# Swaps in a minibinder against an HTH marR-type domain-containing protein

Target, an HTH marR-type domain-containing protein: MPSATPVNDPLITTFGRLVEAYSRLEQWLGSSMESQVGLPHVWFEVLIRLTRSEGEQLMMSSLADQIALTTGGVTRLVDRMQAAGYVERRPCPTDRRVSYVGITAAGHDILEQAAAVHARNLREAFDGFSSQDLAALDAVLDRIREAASGLPRNV

Starting binder: GREELKRRLQGELAEVERMTPIAQRAHAGGFKPAKIPATSLASNARFVRKLLEDTDDYDLAERSLERGRKAYAEFERKLAAQ

Computed backbone of the complex, before any changes:
Amino acid sequence: MPSATPVNDPLITTFGRLVEAYSRLEQWLGSSMESQVGLPHVWFEVLIRLTRSEGEQLMMSSLADQIALTTGGVTRLVDRMQAAGYVERRPCPTDRRVSYVGITAAGHDILEQAAAVHARNLREAFDGFSSQDLAALDAVLDRIREAASGLPRNV
Amino acid sequence: GREELKRRLQGELAEVERMTPIAQRAHAGGFKPAKIPATSLASNARFVRKLLEDTDDYDLAERSLERGRKAYAEFERKLAAQ
């Protein structure tokens, strides 16, 4: 059945709710973490990715891609995080033009603190939801991720 | 009890808080290997102080204090190796 008023298409409404729900949660979670731990959200994202990578390090270019920053942007970010003591640059033994970023022991410590706060804040944000609600949400979100992976990349 | 545990953790926090400036002063005095241990000490002390003031998550406080003590041990190892 064609929609007579595309602006009222229920899928447009549903997607808008998804975007708004994510945006509000991400804003609150990020500001709560920064307030409680003193760690900007993007720094948390960097540290998480480093711990999940082989050798707990990433090439600067790989990090830039994962965080969606330019190479210059990620260089500035890494400089600030290194000055704070949370990351360090490591030379590539086979290519002097390649620079790695690795997490330090202090980076591990602040990440553990931030992860604990983040988990607690998530439990607070979802306190009004049953375990059934959350399981249903997780299942639907997983199906959305799978469907999105099948979409054309150049459209 | 929990009151006794909190008092013990407050004592351990005071110990980590005393360790922190030792490593910080070494770094400020030019001992570059102290930077990362000093950062870890400071962050763990600050975090535990907030935990003990604002929550009763004593398990998390205890683990964070352990990390602080490990950071100081690392600082001592680096100092001894110079």

Every structure and every effect of a swap described here is computed, not measured.

## S43N and F47L

Q: What do S43N and F47L, both in helix 2, do to the starting binder?

A: The calculation strongly disfavors this mutant and cannot place it reliably. In the template, meaning the best design so far, Ser43 hydrogen-bonds to target Gln113, while Phe47 rests against target Gln113 and Val117. Leucine may cover that patch less well, but either swap could be responsible.

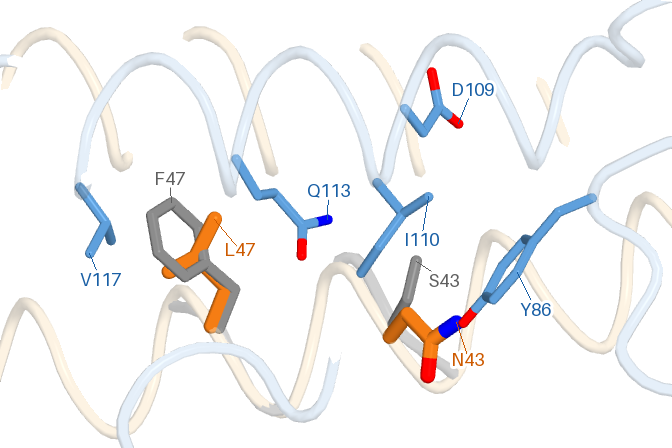
S43N and F47L overlaid on the template's pose, with old side chains gray, new ones orange, and target residues including Gln113 and Val117 blue. Here and below, any dashes link polar atoms that lie close in one sampled model; the description keeps to bonds found in a majority of the models.

## K35A and S43R

Q: How does helix 2 take K35A with S43R?

A: This is a far poorer predicted binder, with no dependable pose. Binder Lys35 had touched target Ala83 and hydrogen-bonded to its backbone, a bond alanine's side chain cannot make. Arginine may also be too long to replace serine beside target Gln113.

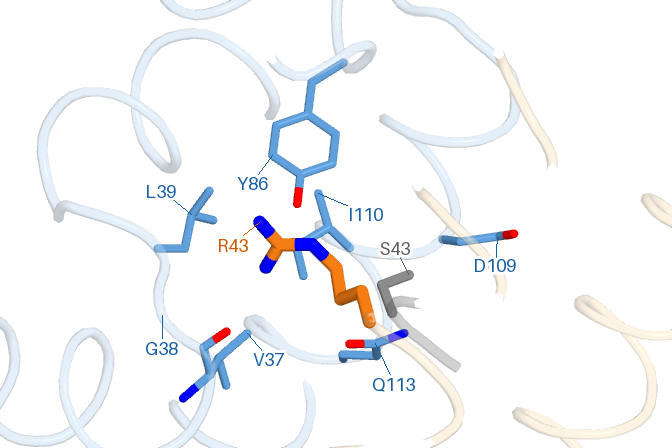
S43R overlaid on the template's pose, near target Tyr86, Ile110 and Gln113.

## K35R, R46Q and D57N

Q: What follows from K35R and R46Q in helix 2, plus D57N in a loop?

A: The mutant is heavily disfavored, and its placement is uncertain. Binder Arg46 had no steady contact, and Asp57 only grazed target Arg120. Arginine keeps Lys35's charge but may fit differently against target Ala83. These contacts do not single out a cause.

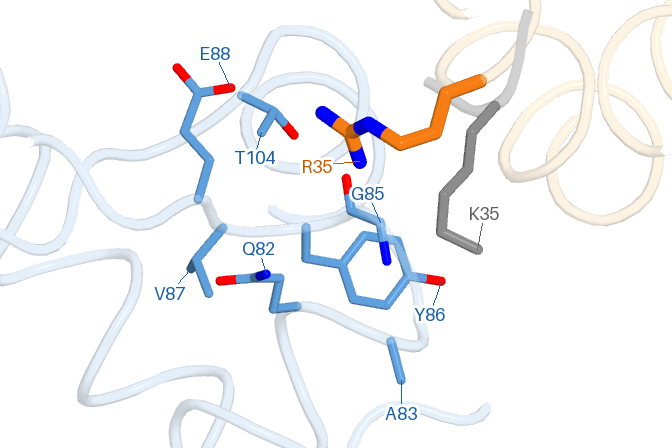
K35R overlaid on the template's pose, near target Gln82 and Ala83.

## K6R, K35A and I36Q

Q: What if K6R in helix 1 accompanies K35A and I36Q in helix 2?

A: Predicted binding is much poorer, and no reliable pose emerges. Binder Lys6 had no lasting contact, but Ile36 lay against target Thr104 and Ala106. Polar glutamine may suit that patch poorly, compounding the loss of lysine's bond to target Ala83.

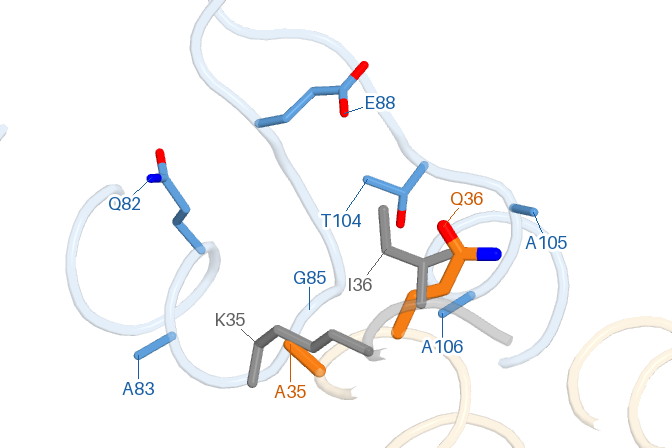
I36Q and K35A near target Ala83, Thr104 and Ala106.

## I36T, K50L and R67K

Q: How do I36T and K50L in helix 2 fare with R67K in helix 3?

A: They are strongly disfavored, leaving the complex uncertain. Binder Arg67 had formed salt bridges with target Asp109 and Glu112, which lysine may span less easily. Threonine offers target Thr104 and Ala106 less nonpolar surface, while binder Lys50 had only brushed target Ser35 and Gln36.

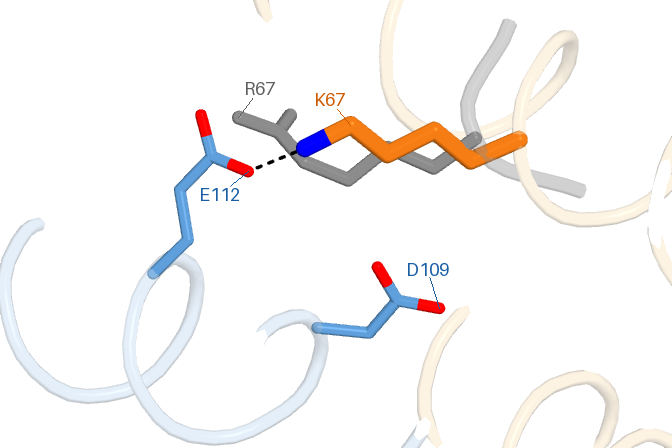
R67K beside target Asp109 and Glu112.

## M19L

Q: What does M19L in helix 1 do alone?

A: It gives a better predicted binder and becomes the template. Neither side chain steadily touches the target, so contacts do not explain the gain. Leucine may help the binder's own helices settle together.

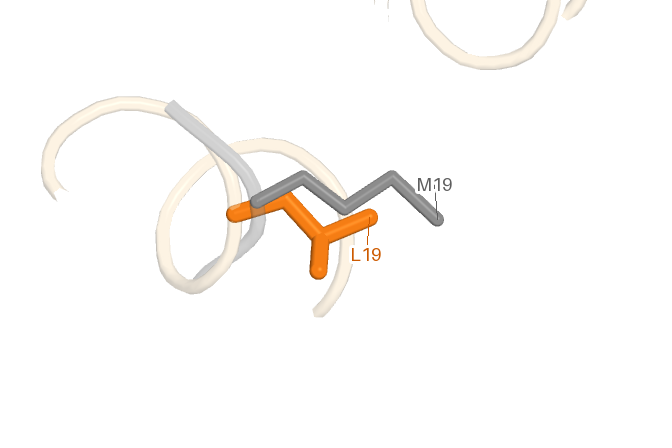
M19L, with no target residue close enough to draw.

## T39R

Q: How does the new template respond to T39R in helix 2?

A: The calculation disfavors it sharply and finds no trustworthy pose. Binder Thr39 had nestled against target Tyr86 and Ala106. A long, charged replacement appears hard to accommodate in this particular sequence.

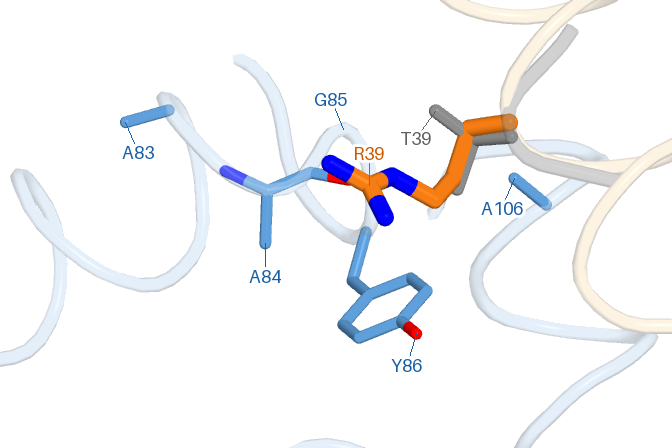
T39R near target Ala84, Tyr86 and Ala106.

## K35M, S43Y and N44H

Q: What comes of K35M, S43Y and N44H along helix 2?

A: The result is a far poorer predicted binder that cannot be placed with confidence. All three original side chains made hydrogen bonds: Lys35 to target Ala83, Ser43 to target Gln113, and Asn44 to target Asp109 and Gln113. Methionine cannot donate such a bond, and the two rings may crowd the site.

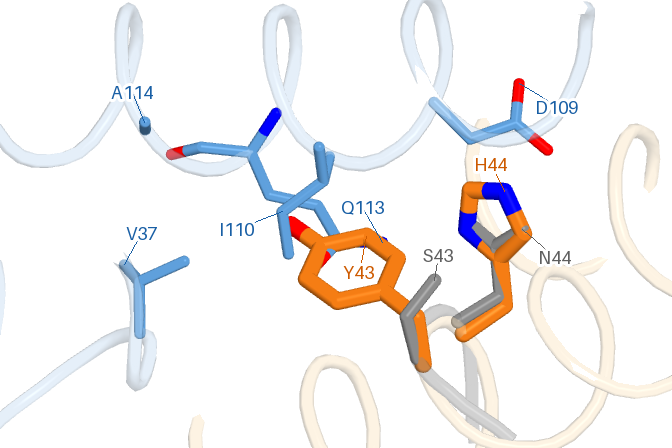
S43Y and N44H overlaid on the template's pose, near target Asp109, Ile110 and Gln113.

## N44E and D57L

Q: Where do N44E in helix 2 and the loop swap D57L lead?

A: They are strongly disfavored, with no settled pose. Binder Asn44 had bonded to target Asp109 and Gln113, and glutamate plausibly repels that aspartate. Losing binder Asp57's marginal contact with target Arg120 could also contribute.

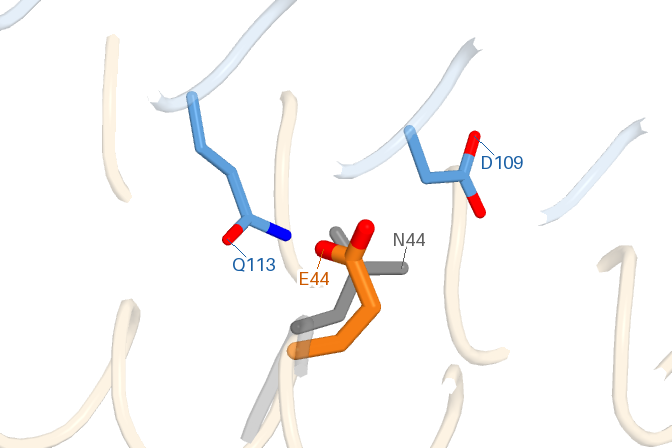
N44E overlaid on the template's pose, beside target Asp109 and Gln113.

## I36T, F47Y and R67F

Q: What is the effect of I36T, F47Y and R67F, across helices 2 and 3?

A: Predicted binding falls steeply, and the arrangement becomes uncertain. Phenylalanine cannot replace binder Arg67's salt bridge to target Glu112. The other swaps bring hydroxyls to packing sites at target Thr104 and Val117, so the cost may be shared.

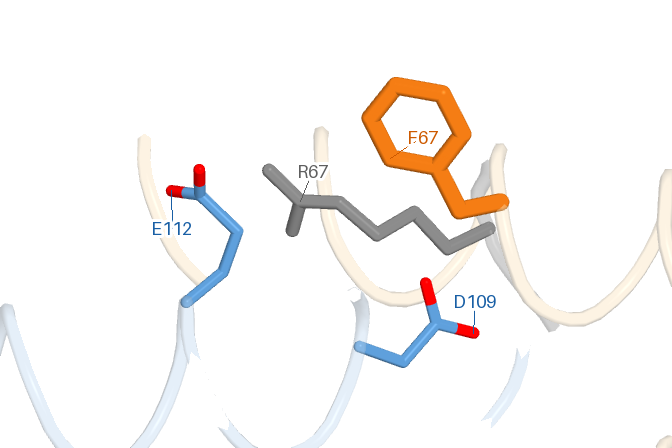
R67F overlaid on the template's pose, beside target Asp109 and Glu112.

## T39L, N44Q and D54N

Q: How does a helix 2 mutant carrying T39L, N44Q and D54N compare?

A: It is heavily disfavored and lacks a reliable pose. Leucine changes the shape presented to target Tyr86 and Ala106, and the longer glutamine may misalign hydrogen bonds to target Asp109 and Gln113. Binder Asp54 had no steady contact to lose.

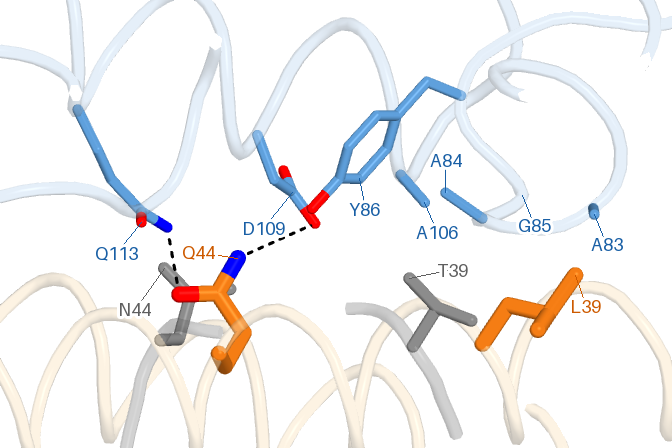
T39L and N44Q near target Tyr86, Ala106, Asp109 and Gln113.

## F47I

Q: What happens with only F47I in helix 2?

A: This single swap makes a much poorer predicted binder, with no convincing placement. Isoleucine is still hydrophobic, which suggests that the reach and flat ring of binder Phe47 matter against target Gln113 and Val117.

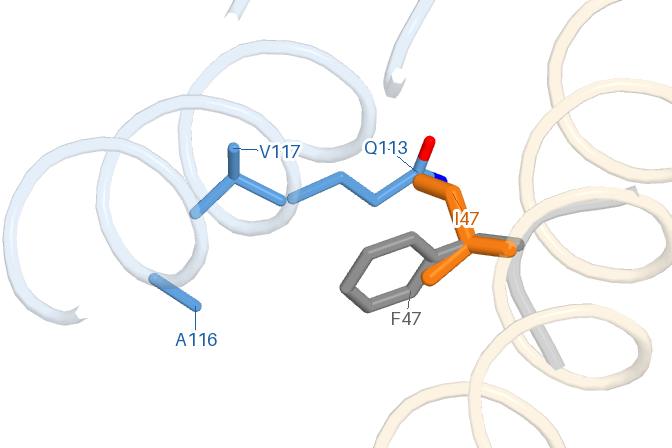
F47I overlaid on the template's pose, near target Gln113, Ala116 and Val117.

## T39R and A42E

Q: What does T39R do when paired with A42E in helix 2?

A: The calculation favors the pair, and both join M19L in the template. Binder Arg39 keeps threonine's contacts with target Tyr86 and Ala106, and also touches target Ala84 and hydrogen-bonds to its backbone. Binder Lys35 gains a bond to the backbone of target Gln82.

Since T39R alone is disfavored on the same template, A42E makes the difference, despite having no steady target contact. Lying about one helical turn away, the glutamate may orient the arginine or offset its charge.

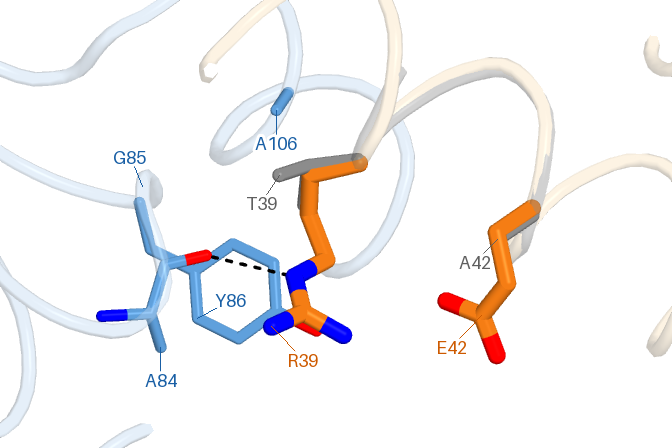
T39R and A42E with target Ala84, Tyr86 and Ala106.

## S43V, D54N and T55N

Q: What about S43V and D54N in helix 2, with T55N in the following loop?

A: The mutant is a better predicted binder, and all three swaps carry forward. Binder Val43 trades serine's side-chain hydrogen bond for packing against target Tyr86 and Ile110, while its backbone bonds to target Gln113. A compact nonpolar group plausibly suits this spot.

Neither new asparagine holds a target contact, though binder Thr55 had grazed target Arg120. Binder Asp56 gains a salt bridge to that arginine, and binder Arg46 loses a bond to the backbone of target Val37. No swap can take sole credit.

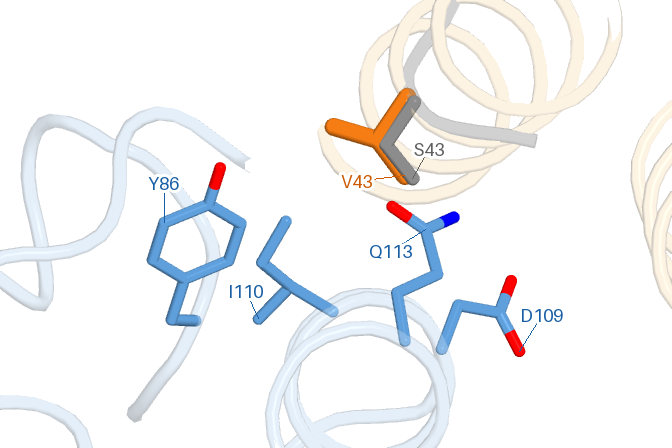
S43V among target Tyr86, Asp109, Ile110 and Gln113.

## K35A and K50R

Q: How do K35A and K50R in helix 2 affect this template?

A: They are disfavored, though not drastically. Binder Ala35 loses lysine's contacts with target Gln82 and Ala83. Binder Lys50 had bonded to the backbones of target Ser35 and Gln36, whereas arginine keeps only the latter. Either loss could explain the decline.

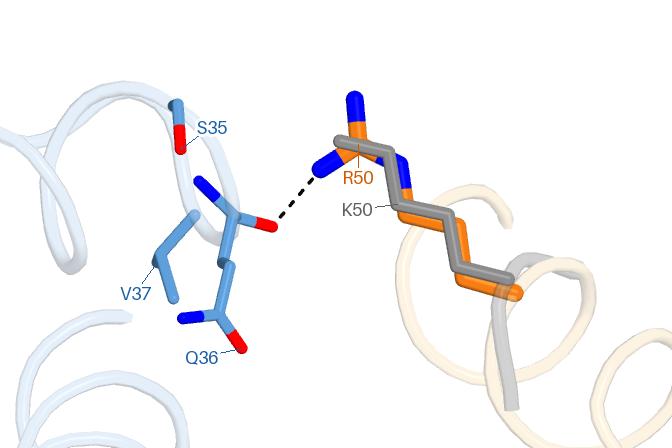
K50R near target Ser35, Gln36 and Val37.

## R39A and S40M

Q: What results from the neighboring helix 2 swaps R39A and S40M?

A: Predicted binding is far poorer, without a dependable pose. Alanine removes arginine's reach toward target Ala84 and Tyr86. Binder Ser40 had sat against target Ala106 and hydrogen-bonded to target Asp109, a role that bulkier methionine probably cannot fill.

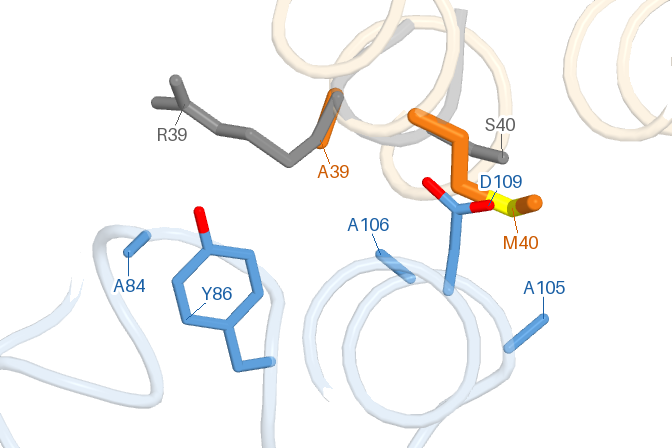
S40M and R39A near target Ala84, Tyr86, Ala106 and Asp109.

## What this target wants

The best design carries M19L, T39R, A42E, S43V, D54N and T55N. It is a far better predicted binder than the start, with a confidently modelled interface.

Final binder: GREELKRRLQGELAEVERLTPIAQRAHAGGFKPAKIPARSLEVNARFVRKLLENNDDYDLAERSLERGRKAYAEFERKLAAQ

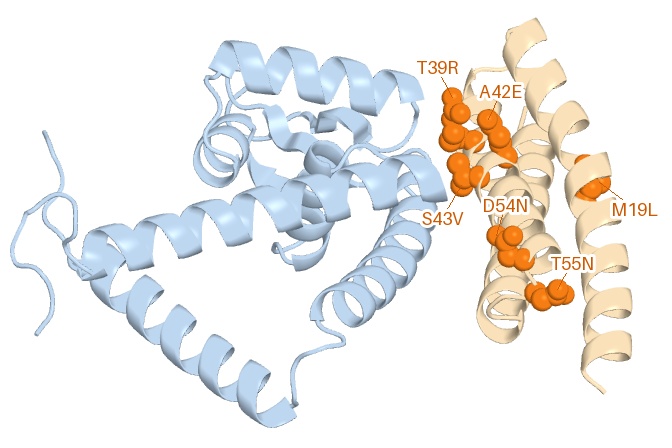
The final complex, with the target pale blue, the binder pale orange, and side chains that differ from the start as orange spheres.

The predictions favor an interface carried by binder helix 2. Its nonpolar contacts are Ile36 on target Thr104, compact Val43 on target Tyr86 and Ile110, and aromatic Phe47 on target Gln113 and Val117. Short polar Ser40 and Asn44 on the binder bond to target Asp109, with Asn44 also reaching target Gln113.

Around these, the favored binder uses long basic side chains. Its Lys35, Arg39 and Lys50 bond to the target's backbone, while Arg63 pairs with target Glu112, and Arg67 with target Asp109 and Glu112. Acidic binder Asp56 meets target Arg120. Away from the contacts, the predictions favor binder Leu19.

They argue against isoleucine at binder position 47 and against Arg39 without Glu42. Less certainly, because those swaps come in groups, they discourage bulky residues at 40 and 43, an acid at 44, and replacing Lys35, Ile36 or Arg67.